Shaping a nanobody against a DUF2147 domain

Let's begin with the surface our binder covers. It belongs to a DUF2147 domain-containing protein from Phenylobacterium, and it is a patch rich in aromatic side chains, set on beta strands and bordered by proline-bearing loops and a helical stretch with charged residues. The binder is a nanobody. Every structure and binding effect we discuss is computed, and none has been measured.

Here is the target: MGPLILAAGLALTLQGISAPDYEGIARDSLGAWSFTSGKIEGKGSVKTTSVGTLFDTPTPFNGNPTPVAWATHTVVFDCQAKTATFLSGANYAVGGALINAAQPAPAAPWTDYTSGFRAVAAEVCAMPQP

And here is the starting nanobody: DVQLVESGGGLVQAGGSLGLSCAASGTTLSIYTVGWYRQAPGKQREMVATSSIDGSTKYADSAKGRFTISRDNAKNTVYLQMNSLKPEDTAVYYCNYIFLGSEPPFKEYWGQGTQVTVSS

Modelled complex:
Amino acid sequence: MGPLILAAGLALTLQGISAPDYEGIARDSLGAWSFTSGKIEGKGSVKTTSVGTLFDTPTPFNGNPTPVAWATHTVVFDCQAKTATFLSGANYAVGGALINAAQPAPAAPWTDYTSGFRAVAAEVCAMPQP
Amino acid sequence: DVQLVESGGGLVQAGGSLGLSCAASGTTLSIYTVGWYRQAPGKQREMVATSSIDGSTKYADSAKGRFTISRDNAKNTVYLQMNSLKPEDTAVYYCNYIFLGSEPPFKEYWGQGTQVTVSS
């Protein structure tokens, strides 16, 4: 975890974003993917934690007037069905200013999402229950 | 349903050029981060070029200076212009659209691919 934690922490710091609870574990075309590995809640095959995306290029989302550098979502992972339900979240600008809340989305298969997200899902579901 | 159809692949001699197109239906290009990826036999799929919603672009080192990604929102189409082609560029080329909207975020769509073969 040391090199991944240091690399993720350095990248977040260079963009002026403080996210110490997030553990970086993967990259894809959007950027670096992380999750709050010390804050996984759940019962049985259903696990909930926060997922973070640090965009390599701050990018406007549809409906956001300011480019998003860092996005977080609370996600419910059904590790048996291999689905994810996006709950609340937040979008942040370069420098860490909050832009807006992210909207929830209904359950969908992991295969609907990017490889960075799928790597987080696999890692969350491989972790022991707290 | 969102569908992506690549075209423009084919056989070309080293040093030549090809233009690839990726036409989208069932959606609107302007709300996506888009990209071109390629996969040679026995190798992992790799990024070639991406274009963010704001028009910024990113290229793999192997493509810089030779390839250009562009968008035409009116035609709902993404392009990859490939110049100075090398045998190492031989691969199936895929377009990729990633939705960065309010619901659900990060949805990813792929085309079925178009073959590019560069003869020496």

Numbering runs sequentially along each chain, without an antibody scheme. At the start, the binder's third complementarity-determining region, CDR3, lies across the aromatic patch, while CDR1 and CDR2 meet the target loop from Asp56 to Asn62. Each mutant is made from the best design so far, which I call the parent, and is compared with it.

We start with Ser52Glu in CDR2, where the serine only grazes the target's Thr57 and Thr59. Predicted binding goes down, so we keep the parent. The mutant has no reliable bound structure, but a long, charged side chain may be hard to accommodate so close to that loop.

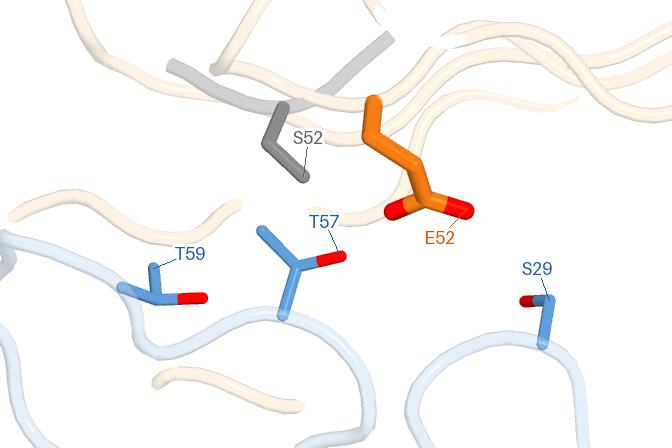
Ser52Glu near target Thr57 and Thr59, with the old side chain in gray, the new one in orange and target residues in blue. These views use one predicted model apiece and draw its polar contacts as dashes; a bond that most other predictions lack is treated as absent in the text.

Next comes Asn96Ile, at the base of CDR3, where the asparagine makes slight contact with the target's Ser29. Modelled binding is badly impaired, and no convincing complex emerges. So faint a contact hardly explains the loss; perhaps the asparagine helps set the shape of CDR3.

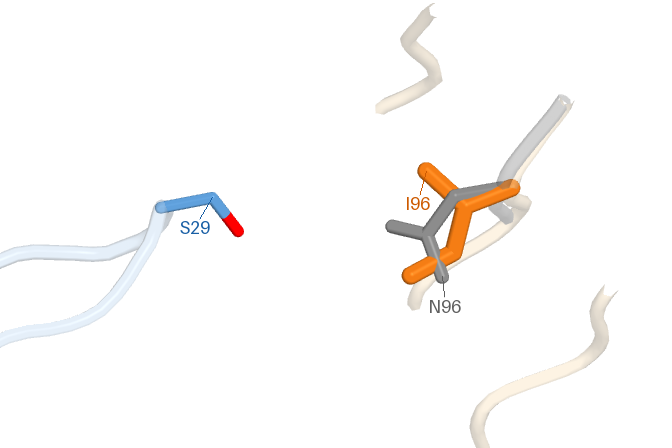
Asn96Ile beside target Ser29, with the mutant laid onto the parent's pose.

Now take Phe106Tyr with Glu108Gln. The phenylalanine nestles among the target's Leu30, Trp33, Thr53, Phe55, Phe61, His73 and Phe86. The glutamate forms a salt bridge with target Arg118, rests on Thr114 and shares a backbone hydrogen bond with Asp112. Against the parent, this mutant loses on predicted affinity. The tyrosine retains only target Leu30, Trp33 and Phe55, and the glutamine gains a hydrogen bond to the backbone of target Tyr113 but gives up the salt bridge. Either a hydroxyl in a greasy pocket or the missing charge could be responsible.

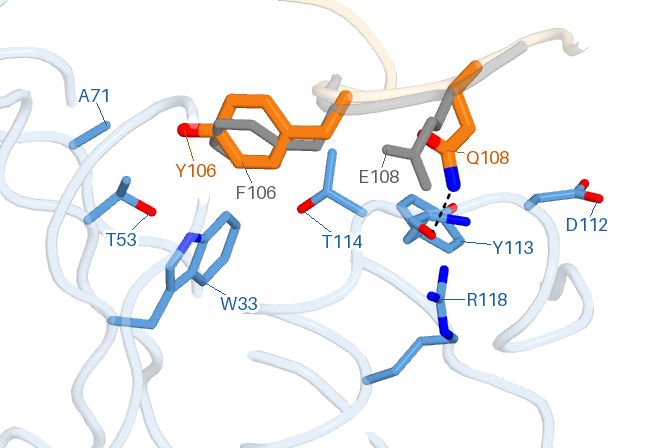
Phe106Tyr and Glu108Gln with target Trp33, Thr53, Asp112, Tyr113 and Arg118.

Asp54Gly and Lys107Leu change an aspartate that leans on the target's Pro60, and a lysine that lies against target Tyr113 and pairs with the charge of Asp112. The model says binding likely falls a long way, and it cannot place the mutant with confidence. Losing the salt bridge is a plausible cause, although glycine might also loosen CDR2.

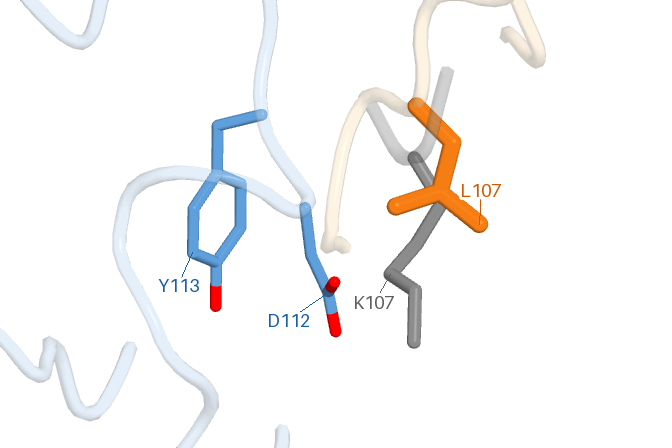
Lys107Leu beside target Asp112 and Tyr113.

At the tip of CDR3 we have Ser102Thr, Glu103Leu and Pro105Leu together. The serine brushes the target's Asn62, Gln103 and Pro104, the glutamate touches target Gln103, and the proline sits on target His73 and Phe86. With these installed, we expect a far inferior binder. No dependable pose is found. The proline may brace the loop against the strands, but we cannot separate its role from the others.

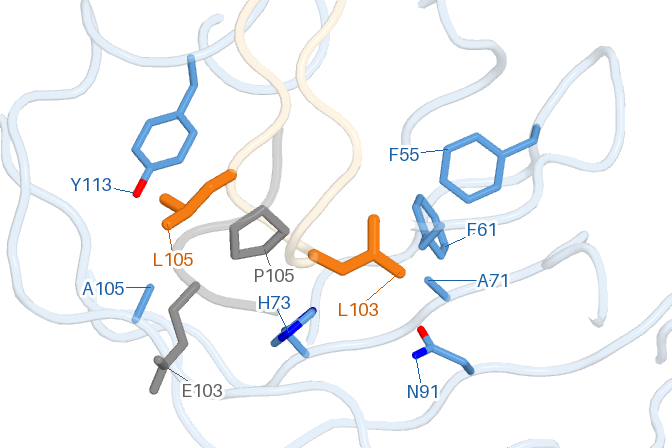
Pro105Leu and Glu103Leu with target Phe61, His73, Ala105 and Tyr113.

Next door is Pro104Tyr, replacing a binder proline that rests against the target's Ala105 and Tyr113. Predicted binding goes up sharply, and this mutant becomes the parent. The tyrosine lies on target Ala105 and Pro106, and an aromatic face against a proline ring is often a favorable pairing. Its neighbors adjust too: binder Phe99 reaches target Asn62, and binder Ser102 makes a backbone hydrogen bond with target Gln103. These gains apparently outweigh the loss of binder Lys58's salt bridge to target Asp56, and of binder Phe106's contacts with target Phe55 and Phe61.

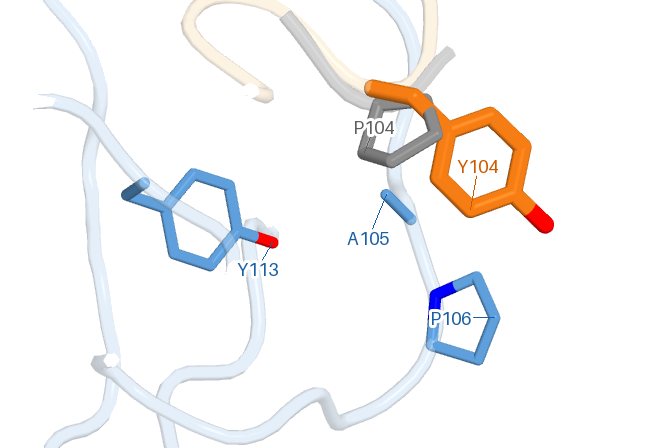
Pro104Tyr with target Ala105, Pro106 and Tyr113.

Phe99Leu with Tyr104Lys replaces the ring on the target's Asn62 and the ring on its Ala105 and Pro106. Computed binding is impaired. Neither new residue keeps a lasting contact, and binder residues 102 and 103 let go of target Gln103. That suggests one or both rings help seat the loop.

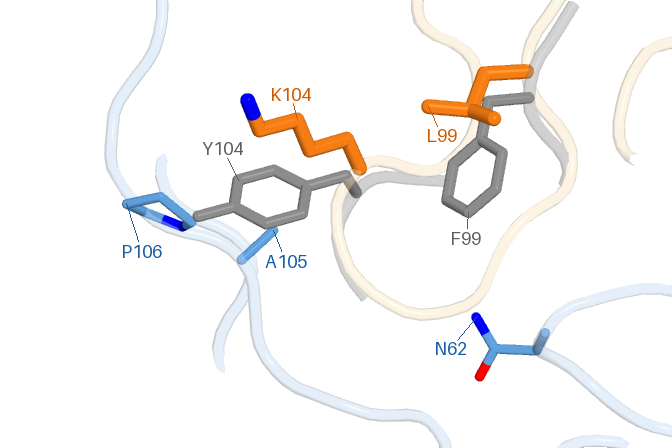
Tyr104Lys and Phe99Leu with target Asn62, Ala105 and Pro106.

Phe99Leu appears again, now with Leu100Met. While the phenylalanine touches target Asn62, the leucine at 100 bonds to that residue backbone to backbone and tucks against target Leu30 and Phe61. This mutant loses heavily to the parent on predicted affinity, with no trustworthy complex to inspect. The longer, more flexible methionine may fit less well than a branched leucine, though the missing ring could contribute.

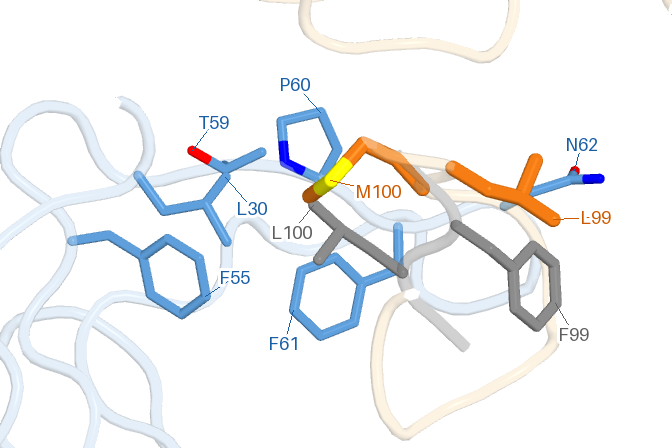
Leu100Met and Phe99Leu with target Leu30, Phe55, Phe61 and Asn62.

Consider Ser102Ala and Glu103Gln. Both original residues meet the target's Gln103, the serine through a backbone hydrogen bond and the glutamate by packing. According to the model, the pair likely enhances binding, and we carry both forward. Alanine keeps the backbone bond, which needs no hydroxyl. The glutamine still touches target Gln103, and adds contact with Ala105 and a hydrogen bond to the backbone of target Pro104. An amide can donate such a bond where a carboxylate cannot, which may explain the gain, although neither mutation is tested alone.

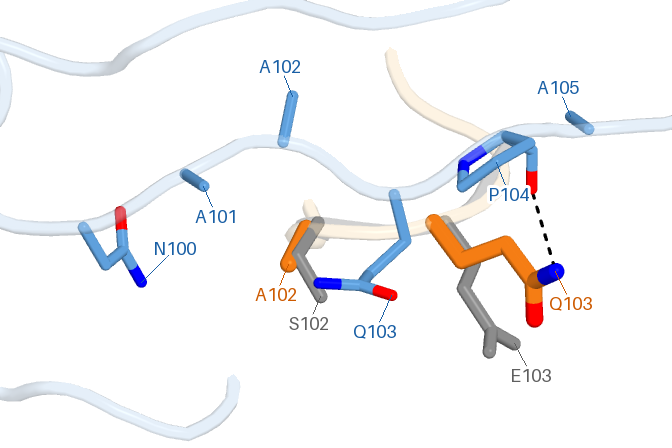
Ser102Ala and Glu103Gln along the target stretch from Asn100 to Ala105.

We move to CDR1 and CDR2 for Ile31Leu and Ile53Tyr. Binder Ile31 hydrogen-bonds through its backbone to target Asn62, and Ile53 lies against target Pro60, Phe61 and Asn62. With both installed, the nanobody is predicted to be a much poorer binder. The leucine has no stable contact, the tyrosine keeps only target Pro60, and packing on target Ser29 and Leu30 thins elsewhere. Possibly the bulky ring shifts how the nanobody sits, though the leucine may share the blame.

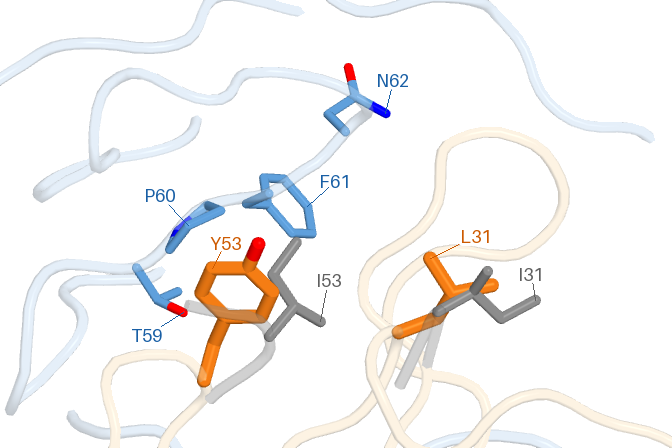
Ile53Tyr and Ile31Leu beside target Thr59, Pro60, Phe61 and Asn62.

Thr28Asp and Leu29Val, at CDR1 positions with no regular target contact, come with Lys107Arg, whose lysine engages target Asp112 and Tyr113. Predicted binding goes up, and all three mutations pass into the parent. Arginine preserves the salt bridge and adds a hydrogen bond to target Tyr113, while nearby binder residues shed a little packing. Its broad charged group seems suited to serving both partners. The CDR1 residues remain off the interface, but I cannot exclude an indirect contribution.

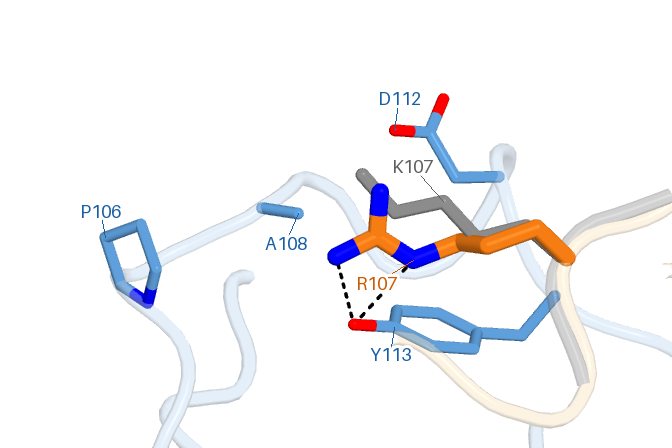
Lys107Arg with target Pro106, Ala108, Asp112 and Tyr113.

Now for three in a row: Ile98Tyr, Phe99Arg and Leu100Lys. The isoleucine touches target Leu30 and Thr114, the phenylalanine touches Asn62, and the leucine meets Leu30, Phe61 and Asn62. Modelled binding is severely impaired, and the bound arrangement is uncertain. Putting positive charges and extra bulk against a largely nonpolar surface is probably costly.

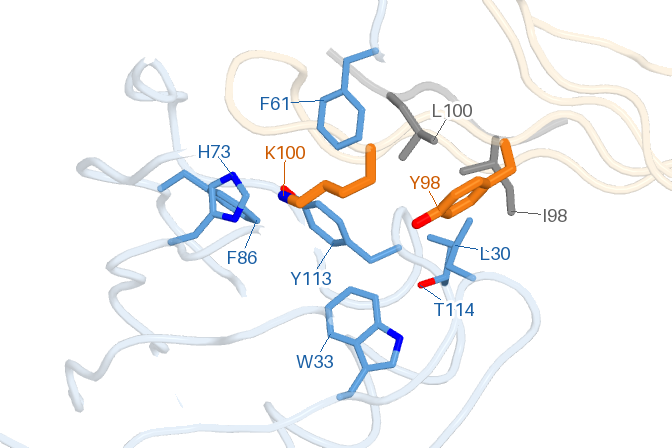
Leu100Lys and Ile98Tyr, laid onto the parent's pose, with target Leu30, Trp33, Phe61 and Thr114.

Another mutant combines Phe99Trp, Gly101Ala and Tyr104Asn. The phenylalanine rests on target Asn62, the glycine skims Phe61 and Asn62, and the tyrosine covers target Ala105 and Pro106. It loses to the parent by a wide margin on computed affinity, and yields no clear pose. Removing the tyrosine ring could undo its earlier benefit, and either of the enlarged residues could crowd the loop.

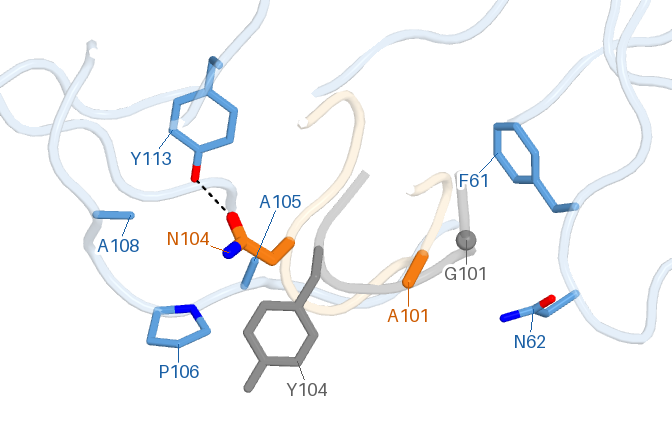
Tyr104Asn and Gly101Ala with target Phe61, Asn62, Ala105 and Pro106.

Then we have Ile53Val, Phe106Ile and Arg107Gly. The isoleucine lies along target residues 60 to 62, the phenylalanine occupies the pocket around target Trp33 with a backbone bond to Thr114, and the arginine holds target Asp112 and Tyr113. The model suggests binding is greatly diminished and offers no firm placement. Every side chain shrinks, so lost packing and the lost salt bridge may both matter.

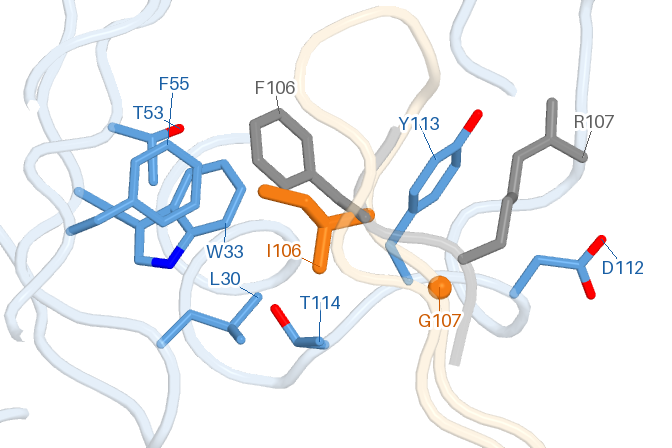
Phe106Ile and Arg107Gly with target Leu30, Trp33, Asp112 and Tyr113.

Phe99Trp and Phe106Ser exchange the ring on target Asn62 and the ring among target Leu30, Trp33, Thr53, His73 and Phe86. With these in place, we expect a markedly inferior binder. There is no credible complex, but a small polar serine would presumably leave the pocket unfilled. The tryptophan's own effect remains unknown.

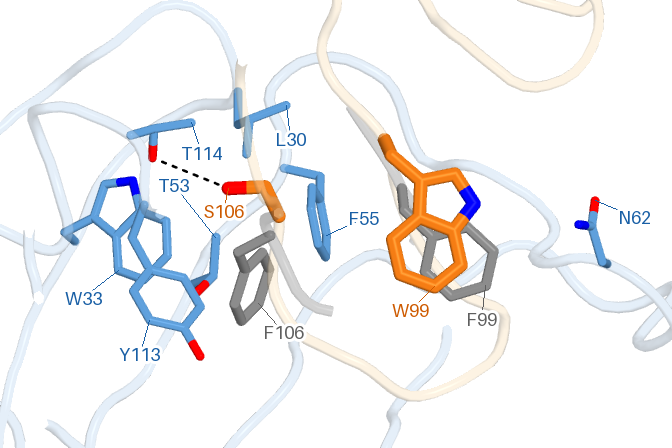
Phe106Ser and Phe99Trp with target Leu30, Trp33, Thr53 and Asn62.

In Lys58Asn with Gly101Met, both original residues make only glancing contact, the lysine with target Asp56 and Thr57, the glycine with target Phe61 and Asn62. Predicted binding goes down steeply, leaving no settled pose. The contacts don't account for this. Since the mutant with alanine at 101 also fares poorly, the loop may need glycine's small size or backbone freedom.

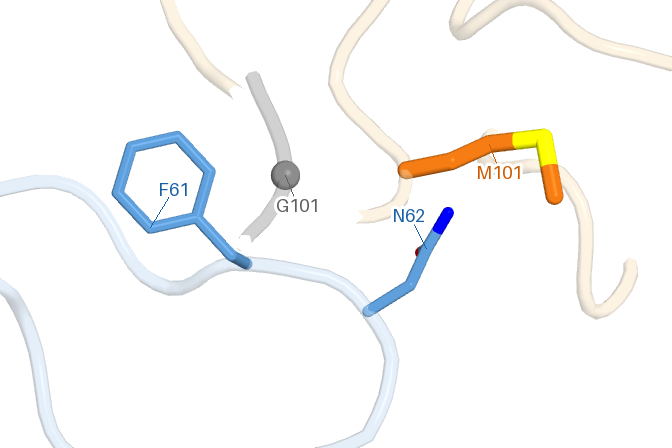
Gly101Met beside target Phe61 and Asn62.

Pro105Gly changes just the proline that sits on the target's His73 and Phe86. Computed binding is strongly impaired. Glycine scarcely reaches target Phe86 and Tyr113, and its neighbors slip: binder Gln103 loses its bond to target Pro104, binder Tyr104 leaves target Pro106, and binder Phe106 trades target Phe86 for Phe55 and Phe61. I infer that the proline supplies both packing and stiffness.

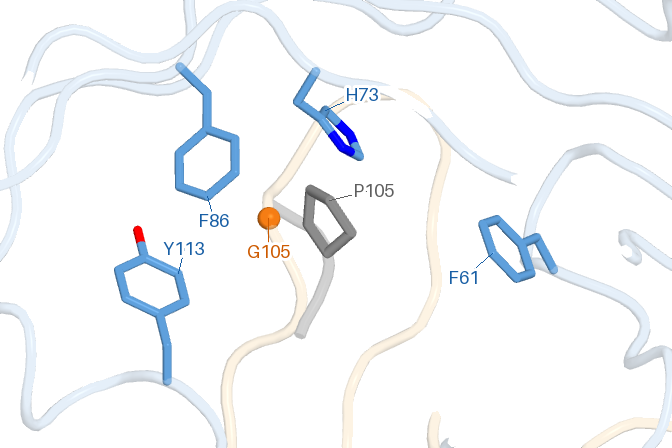
Pro105Gly with target Phe61, His73, Phe86 and Tyr113.

The best design overall therefore carries Thr28Asp, Leu29Val, Ser102Ala, Glu103Gln, Pro104Tyr and Lys107Arg. It is predicted to bind far better than the start, with a confidently modelled interface.

Here is its sequence: DVQLVESGGGLVQAGGSLGLSCAASGTDVSIYTVGWYRQAPGKQREMVATSSIDGSTKYADSAKGRFTISRDNAKNTVYLQMNSLKPEDTAVYYCNYIFLGAQYPFREYWGQGTQVTVSS

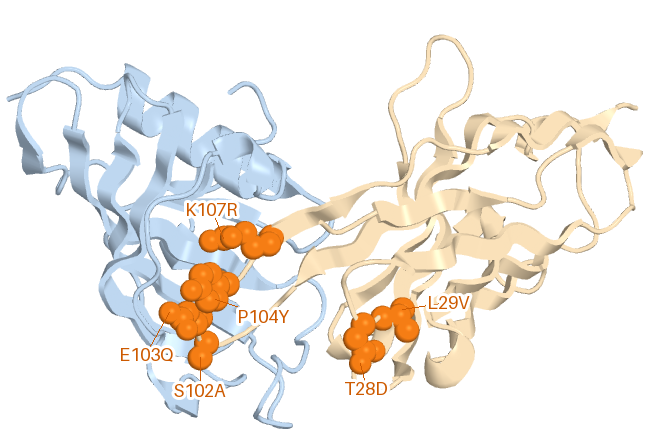
The final complex, with the target in pale blue, the binder in pale orange and the side chains that differ from the start as orange spheres.

So what does this target want? The predictions favor a CDR3 with a nonpolar center: Phe106 in the pocket around target Trp33, Pro105 on target His73 and Phe86, and Ile98 and Leu100 against target Leu30. At the rim, they favor a tyrosine ring at binder position 104, the only gain traced to a single mutation, along with a small residue at 102 and a neutral amide at 103. Toward the helical stretch they favor complementary charges, with binder Arg107 facing target Asp112 and binder Glu108 facing target Arg118.

They also favor keeping the binder's Ile53 and Phe99 against the target's Asn62 loop, and leaving its Ser52, Asn96 and Gly101 alone despite their light contacts. Bearing in mind that many mutations come in groups, the predictions argue against polar or smaller replacements for binder Phe106, charges on the nonpolar patch, removing the charges at 107 and 108, and changes that crowd the glycine or take away the proline at 105.